# Designing a minibinder for a Leptospira methyltransferase G domain

How do you cover a hydrophobic patch when its rim is full of charged and polar groups? A binder needs nonpolar side chains of the right shape for the middle, and it has to give each buried polar group a partner to make up for lost water. That is the problem on this target, an rRNA small subunit methyltransferase G domain protein from Leptospira.

Target sequence: MESIYHVYRITKKIGSWKGMQLGDAGTGPGIPGFFFRCLKEHPIVVLIDSQKRKLSHTESFVRSNRITDVKFQFIRAEESKLFLNYVVSRGFIPYPYSVEAISDLIKTGGTYVPFLGKHDIDTKLEQKVLSYSGFHLEFSEDLSSLEFLGMRHIKFLKKISSPRHGYPRAWKDISKEIKSGNGKDRID

The starting binder has 64 residues and meets the target with two helices.

Starting sequence: MTNMEMLARLRPVVKKMIEFFSAALAARGGSNDPDTKELRKDLAVIKRNQAEILRLQAEEEAKQ

In silico complex, binder last:
């Protein structure tokens, strides 16, 4: 898994994390989210996964080494309101529905950066979900030319407004739409 | 921060994580409970990231 490269690429784009809170939505073992904490000008890192057992060993490592500025949230990211500056995800909810699902984690002016694999873009769906969720696509980069990454894509999505009324929808409504139309676009 | 500076900061942390997770796994004595299975998965992911750090360092050195 190419998590180190993603940490580098996003950090290069952002410059400095000083004073920022960065969430890793559906983080699993806390990777890549924890690696951001190891940078010189690191953010406060919030590792988010509803399955506590996935984080238990990383939590033990962090506590045993007295590492500060790492928070653990044992909640569903799509059901959380944290108002973070940045959110990253890998192998989480299928894009573009992931944007809607995590929109309440991110404050207006903040940025969502999903790490995507194989990516067939339904541009009408993408534009609808981004618009209704209050997001603007600022930057999109196809990393597939990097041989070691395989089929990879990275998007920078800025939250420019509150979501429209009724958004984000309840998770069960989002997941029903995913299953009915786009269930084959799995990226982890 | 340069690529080499970032990799140099991450490398010792990843090594320490491998040591910590390996010791925890060894203490499990080959158990197959869900926590031990998760620990094996975690260790495998961390080791892949160590290999990635080493590969990226070699690529950066080759550019010189």
């Amino acid at each position: 898994m190419e998590s180190i490269y993603h940490v580098y690429r996003i950090t290069k784009k952002i410059g400095s994390w000083k004073g920022m809170q960065l969430g890793d939505a559906g983080t699993g073992p806390g990777i890549p989210g924890f690696f951001f904490r190891c940078l010189k000008e690191h953010p406060i890192v919030v590792l988010i996964d509803s399955q506590k057992r996935k984080l238990s060993h990383t939590e033990s490592f962090v506590r045993s080494n007295r590492i500060t500025d790492v928070k653990f949230q044992f909640i569903r990211a799509e059901e959380s309101k944290l108002f973070l500056n940045y959110v990253v995800s890998r192998g989480f909810i299928p894009y573009p529905y992931s944007v809607e699902a995590i929109s309440d984690l991110i404050k207006t002016g903040g940025t969502y950066v999903p790490f995507l694999g194989k990516h067939d873009i339904d541009t009408k769906l993408e534009q609808k979900v981004l618009s209704y969720s209050g997001f603007h696509l600022e930057f999109s980069e196809d990393l597939s030319s990097l041989e070691f990454l395989g089929m990879r894509h990275i998007k920078f999505l800025k939250k420019i407004s509150s979501p429209r009324h009724g958004y984000p929808r309840a998770w069960k409504d989002i997941s029903k739409e995913i299953k009915s139309g786009n269930g084959k676009d799995r990226i982890d | 921060m340069t690529n080499m500076e970032m990799l140099a900061r991450l490398r010792p942390v990843v090594k320490k994580m491998i040591e910590f997770f390996s010791a925890a796994l060894a203490a499990r004595g080959g158990s197959n409970d869900p926590d031990t299975k998760e620990l094996r998965k975690d260790l495998a992911v961390i080791k892949r990231n160590q290999a990635e750090i080493l590969r990226l360092q070699a690529e950066e050195e080759a550019k010189q």

Every structure and outcome here is a computed prediction, with no lab measurement behind it.

In the starting model, binder helix 1 lays L10, V13, V14 and M17 across a surface formed by target I4, F34, F35, C38 and F61. Binder helix 2 runs alongside, reaching from target H57 past I31 to I4. Each trial mutates the incumbent, meaning the best design so far, and is compared with it.

## 1. M17V and E52I

The binder bearing M17V and E52I is predicted to engage the target far less tightly than the incumbent does. Binder M17, in helix 1, lies against target F34 and F61, while binder E52, in helix 2, touches target E2 and I4. The variant cannot be placed reliably, so its contacts are unknown. Valine may be too short to reach both rings, and both new residues are β-branched, which helices tend to disfavor. The starting design stays.

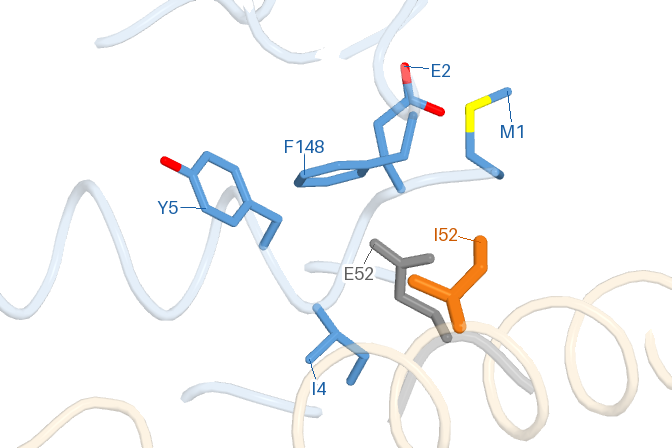
E52I laid onto the earlier pose, with the old side chain gray, the new one orange, and target residues including E2, I4 and Y5 blue. Dashes in these pictures mark polar contacts in a single prediction; some don't hold up in repeat predictions, and the text doesn't count them.

## 2. L10M, M17G and L39F

With L10M, M17G and L39F, the modelled binder holds the target much less firmly. In the incumbent, binder L10 sits among target I4, F35 and C38, and binder L39 leans on target H57. No dependable complex emerges for the variant. Glycine is a natural suspect, since it removes the side chain covering target F34 and F61 and loosens a helix, but the three effects cannot be separated. None is kept.

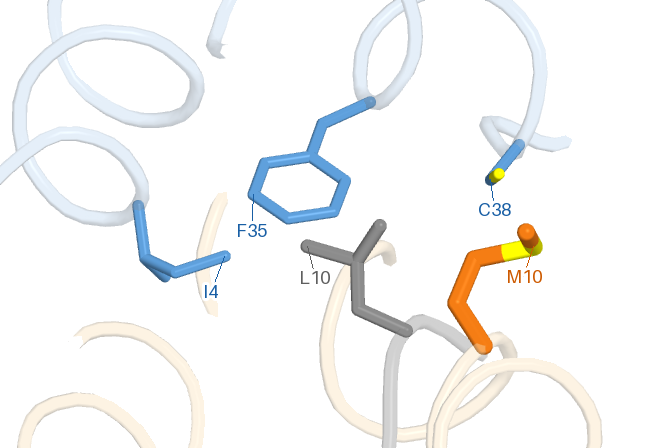
L10M laid onto the earlier pose, beside target I4, F35 and C38.

## 3. R9Y and F21Y

The pair R9Y and F21Y underperforms the incumbent by a wide margin in the prediction. Binder R9, in helix 1, hydrogen-bonds to the backbone of target C38 and lies along target L39 and K40. Farther down that helix, F21 meets target H57. The variant's placement is uncertain. Tyrosine may be a poor substitute for arginine's flexible reach, or the added hydroxyl at position 21 may lack a partner. Both are dropped.

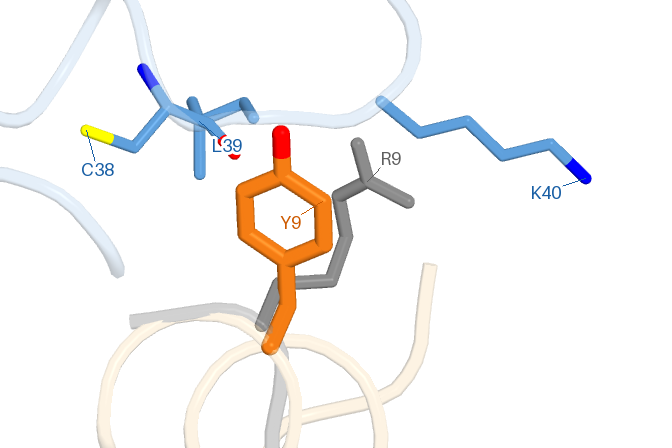
R9Y superimposed on the earlier pose, with target C38, L39 and K40.

## 4. F21L, E38D and E52D

F21L, E38D and E52D make predicted binding much weaker. All three shrink a side chain: binder position 21 loses its ring beside target H57, position 38 shortens where it only grazes target K54, and position 52 shortens beside target E2 and I4. Lost reach is a reasonable guess, though there is no trustworthy pose to check it against. The incumbent is unchanged.

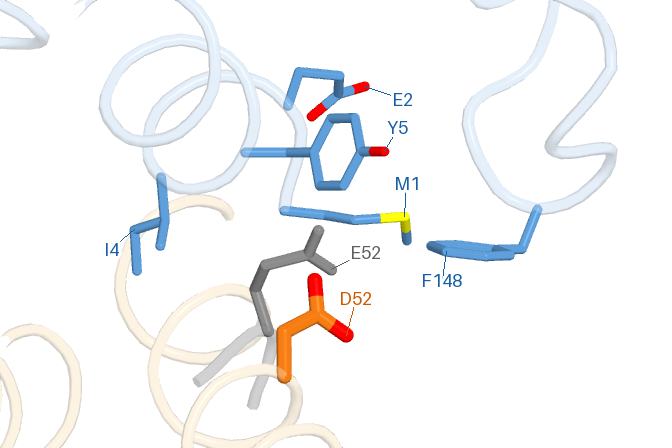
E52D near target E2, I4, Y5 and F148.

## 5. E38D and I53L

The binder bearing E38D and I53L is expected to engage the target less tightly than the incumbent does. In helix 2, D38 trades a marginal contact with target K54 for a salt bridge to target R53, and L53 touches target I4 as the isoleucine does. These contacts do not explain the loss, so a new salt bridge in a model is no guarantee of a better design. Neither mutation is retained.

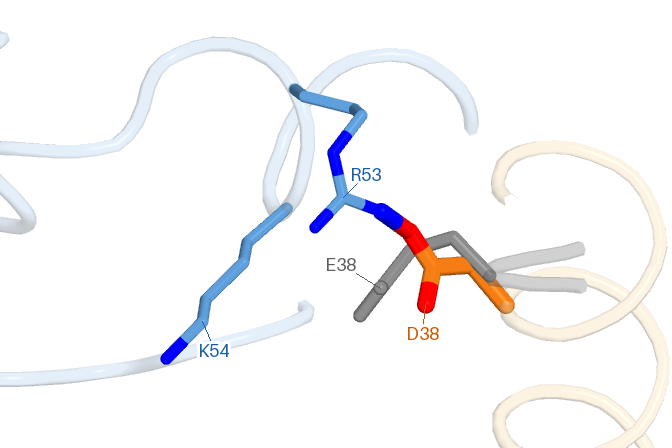
E38D with target R53 and K54.

## 6. V13I and L39V

With V13I and L39V, the binder is predicted to hold the target far less firmly. Binder V13 fits against target F34 and C38, and binder L39 against target H57. The variant finds no convincing pose. One extra carbon could crowd the first site, or a shorter, β-branched residue could withdraw from the second. The starting design remains the incumbent.

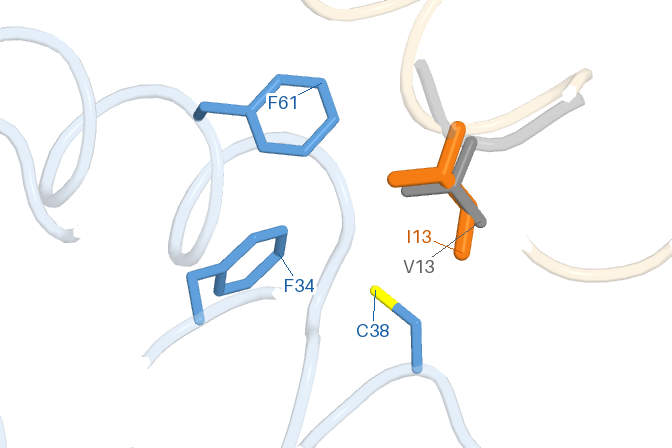
V13I among target F34, C38 and F61.

## 7. R28K and V45E

The pair R28K and V45E outperforms the incumbent in predicted binding. In helix 2, E45 preserves valine's contact with target I31 and adds a salt bridge to target R90. Binder R28 only brushes target H57, and K28 has no steady partner. Elsewhere, binder E52 gains hydrogen bonds to the backbone of target S3 and I4, and binder L56 reaches I4, while binder N49 loses its hydrogen bond to the I4 backbone.

Glutamate plausibly suits this spot because its methylenes can cover the isoleucine while its carboxylate meets the arginine, although V45E is not tested alone. Both mutations carry forward.

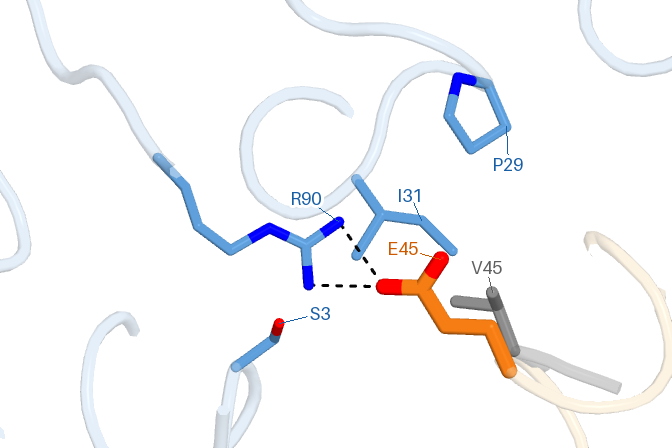
V45E with target S3, P29, I31 and R90.

## 8. L10W, E45D and I53Q

L10W, E45D and I53Q make computed binding much weaker. With no reliable structure for the variant, the clues come from the incumbent. Tryptophan may overfill binder L10's space between target I4, F35 and C38. Aspartate may be too short to serve both target I31 and R90, and glutamine puts a polar amide where binder I53 covers target I4. All three are discarded.

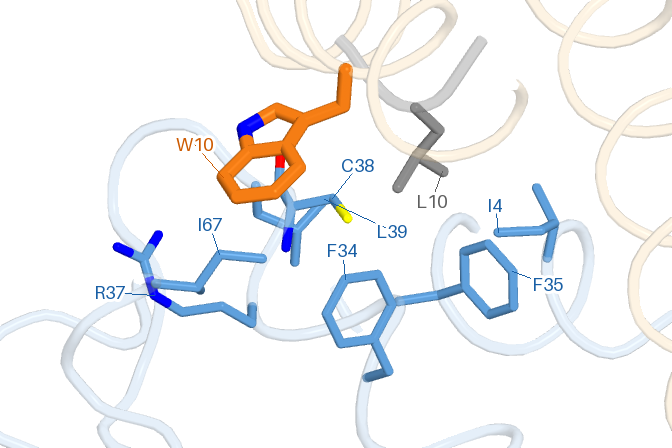
L10W surrounded by target residues including I4, F34, F35 and C38.

## 9. N3D and E5L

The binder bearing N3D and E5L is predicted to engage the target about as tightly as the incumbent does. At the start of helix 1, D3 keeps asparagine's packing and hydrogen bond with target Y8, while position 5 has no lasting target contact as either residue. Binder M1 loses its contacts with target L39 and K40. This end of the binder seems fairly tolerant, but the incumbent stays.

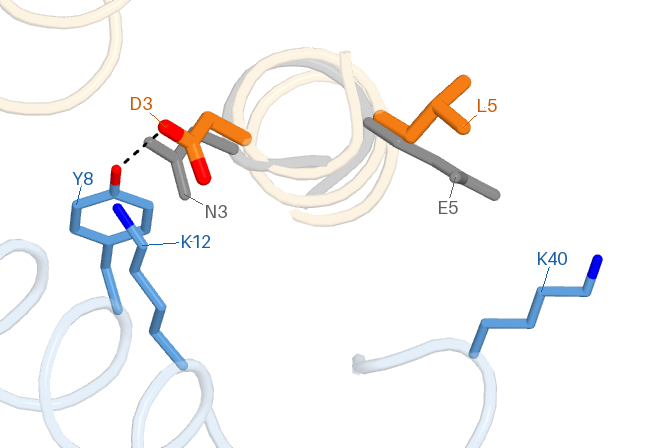
N3D and E5L with target Y8, K12 and K40.

## 10. R9L and E45Q

With R9L and E45Q, the modelled binder holds the target much less firmly. Leucine shortens and neutralizes the side chain running along target L39 and K40. Glutamine keeps the length of binder E45 but lacks the charge for a salt bridge with target R90. Either could matter, and the variant's pose is too uncertain to say more. Neither is kept.

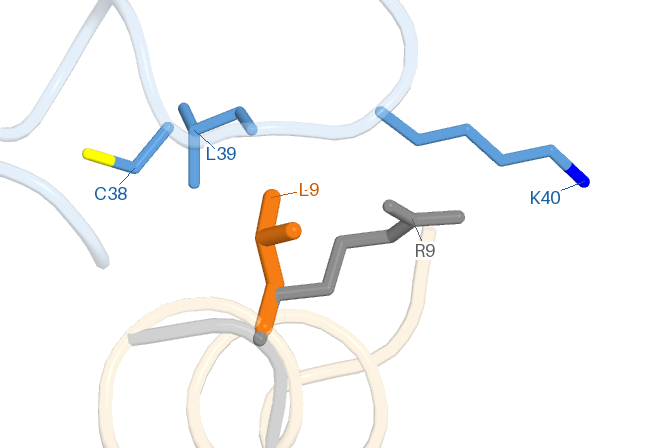
R9L laid onto the earlier pose, beside target C38, L39 and K40.

## 11. R9K and M17I

The pair R9K and M17I falls far below the incumbent in predicted binding. Both look conservative: lysine keeps the positive charge near target L39 and K40, and isoleucine keeps a hydrophobe facing target F34 and F61. Yet no credible complex results, which suggests that shape matters, whether arginine's flat guanidinium or methionine's unbranched chain. Binder R9 and M17 stay.

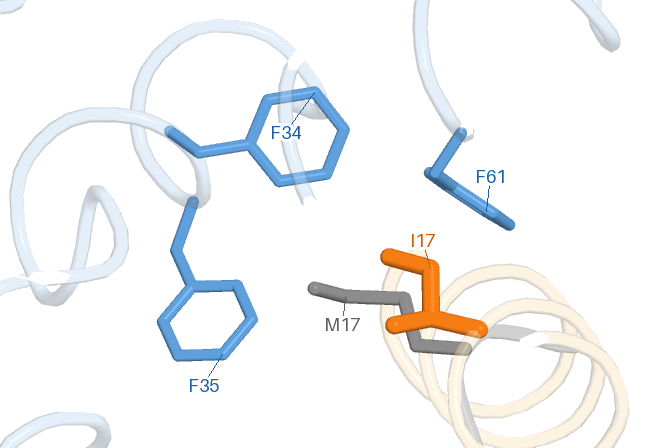
M17I superimposed on the earlier pose, with target F34, F35 and F61.

## 12. L39Y and R55N

L39Y and R55N make predicted binding much weaker. Both positions still touch the target from helix 2: binder Y39 rests on target H57, and N55 settles against target F148, which R55 only skims. The contacts do not account for so large a drop. Extra bulk beside the histidine or the lost positive charge might contribute. The pair is dropped.

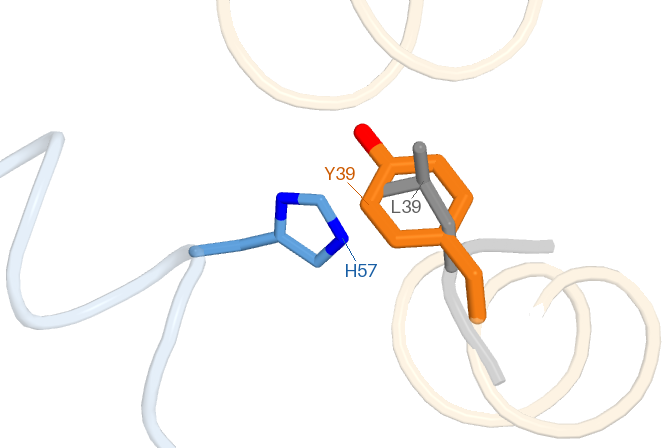
L39Y beside target H57.

## 13. R9L and V14F

The binder bearing R9L and V14F is expected to engage the target far less tightly than the incumbent does. Binder V14 already contacts target F35, so a phenyl ring may not fit, but the variant gives no usable pose. Every trial replacing binder R9, beside target L39 and K40, has now fared badly. Each includes another mutation, however, so the case for arginine is circumstantial. The incumbent stands.

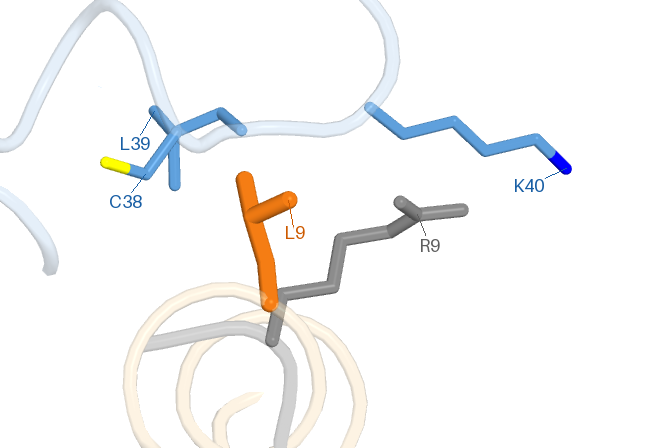
R9L placed on the earlier pose, next to target C38, L39 and K40.

## 14. L10M, F20Y and E38P

With L10M, F20Y and E38P, the binder is predicted to hold the target less firmly. Binder M10 keeps target I4 and picks up V7, but gives up F35 and C38. Binder Y20 covers target S60 and F61 as phenylalanine does, and P38 loses a faint contact with target K54. The shifted packing at position 10 could be responsible, as could a proline in helix 2, since it cannot donate a backbone hydrogen bond. None carries forward.

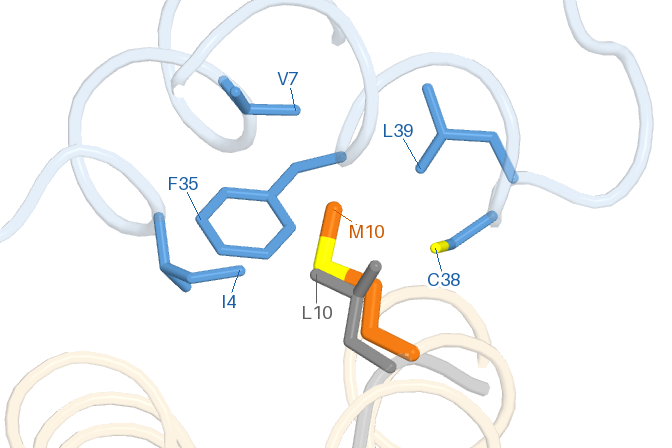
L10M with target I4, V7, F35, C38 and L39.

## 15. K16R and F20S

The pair K16R and F20S outperforms the incumbent in the prediction. In helix 1, R16 lies on target F61 as lysine does, while S20 keeps F61 but loses target S60. Binder D35 also gains a contact with target R53. A guanidinium may pack better against an aromatic ring, but the contacts offer no clear explanation, and neither mutation is isolated here. Both enter the incumbent.

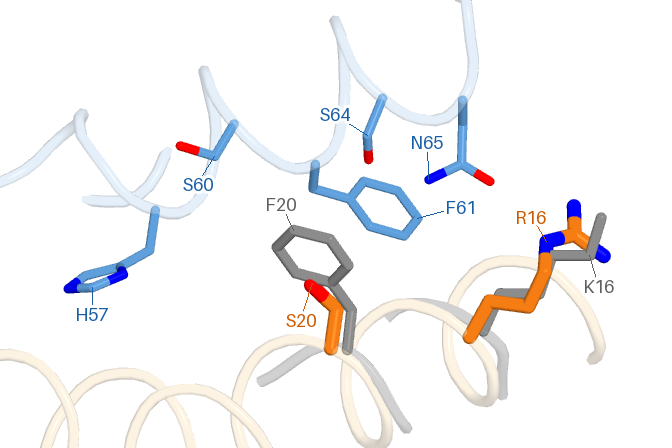
F20S and K16R with target H57, S60, F61, S64 and N65.

## 16. M1E, N3F and S20F

M1E, N3F and S20F make predicted binding stronger. In the binder's N-terminal loop, M1 touches target L39, whereas E1 lies against target K40 and hydrogen-bonds to its backbone. Binder F3 contacts both target Y5 and Y8, where asparagine meets only Y8, and F20 again covers target S60 as well as F61. In exchange, binder M6 loses target V7, binder V13 loses target F61, and binder N49 loses a hydrogen bond to the backbone of target S3.

A ring against two tyrosines is an appealing explanation, but the credit belongs to the set. All three are kept, and the return of F20 cautions against crediting serine for the previous gain.

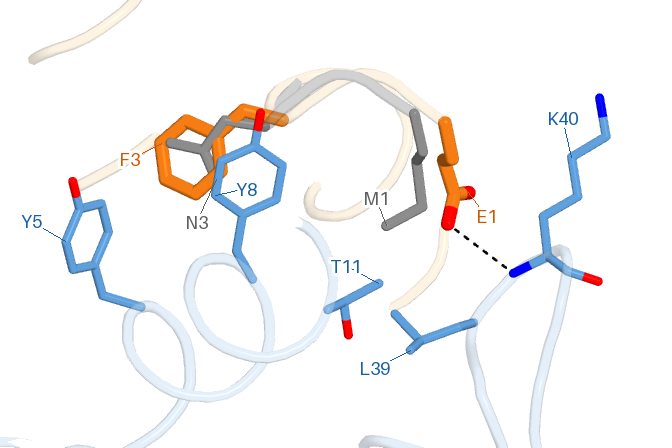
M1E and N3F with target Y5, Y8, T11, L39 and K40.

## 17. F3T, F21W and D42T

The binder bearing F3T, F21W and D42T is predicted to engage the target about as tightly as the incumbent does. Binder T3 loses target Y5 but keeps Y8 and hydrogen-bonds to it. Binder W21 retains target H57 and T58 and extends to F61, while T42 touches target P29 as aspartate does. The mutations may each be neutral, or gains and losses may cancel. The incumbent stays.

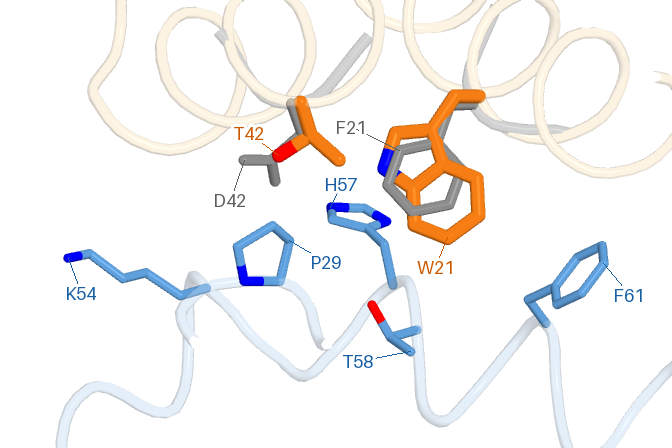
F21W and D42T with target P29, K54, H57, T58 and F61.

## 18. T2S, R16K and E38Q

With T2S, R16K and E38Q, the modelled binder holds the target about as firmly. Binder position 2 still only grazes target Y8, position 16 still lies on target F61, and position 38 still meets target K54. Neither arginine at 16 nor a negative charge at 38 appears essential in this background. These mutations are not adopted.

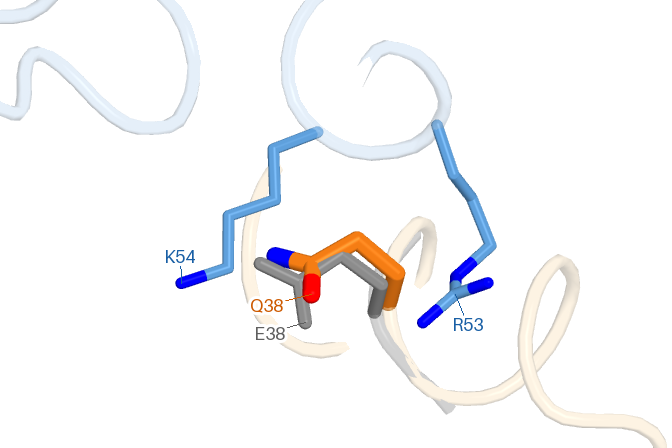
E38Q with target R53 and K54.

## The final design

The best design is the one from trial 16, with far better predicted binding than the start. It carries M1E, N3F, K16R, R28K and V45E.

Final sequence: ETFMEMLARLRPVVKRMIEFFSAALAAKGGSNDPDTKELRKDLAEIKRNQAEILRLQAEEEAKQ

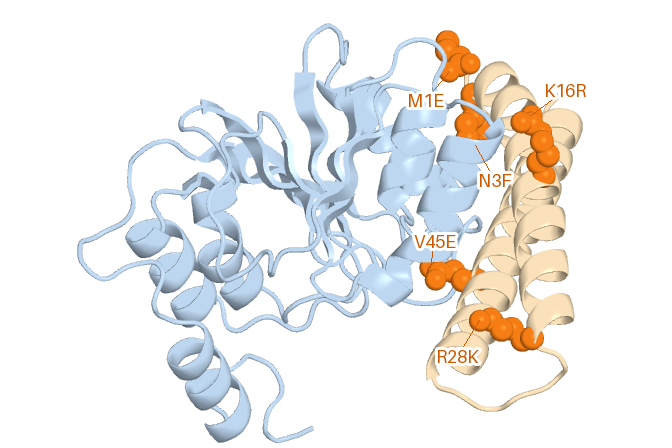
The final complex, with the target pale blue, the binder pale orange, and side chains that differ from the start as orange spheres.

## What this target wants from a binder

The predictions favor a closely fitted hydrophobic face on binder helix 1: leucine at 10, valines at 13 and 14, and methionine at 17, covering target I4, F34, F35, C38 and F61. Around target H57, they favor an aromatic residue at binder position 21 and leucine at 39, with D35 supplying a hydrogen bond.

At the rim, they favor long polar side chains. Binder E45 spans target I31 and R90, binder E52 hydrogen-bonds to the target backbone from S3 to Y5, binder R55 pairs with target E2, and binder R9 lies along target L39 and K40. There is more freedom at binder position 3 (an aromatic or a hydrogen-bonding partner for target Y8), 16 (arginine or lysine), 20 (phenylalanine or serine) and 38 (glutamate or glutamine).

Because the mutations come in groups, the warnings for individual positions are inferences. The predictions argue against enlarging binder residues 10, 13 or 14, branching or truncating 17, replacing R9 or L39, shortening or neutralizing E45 or E52, and putting proline into helix 2.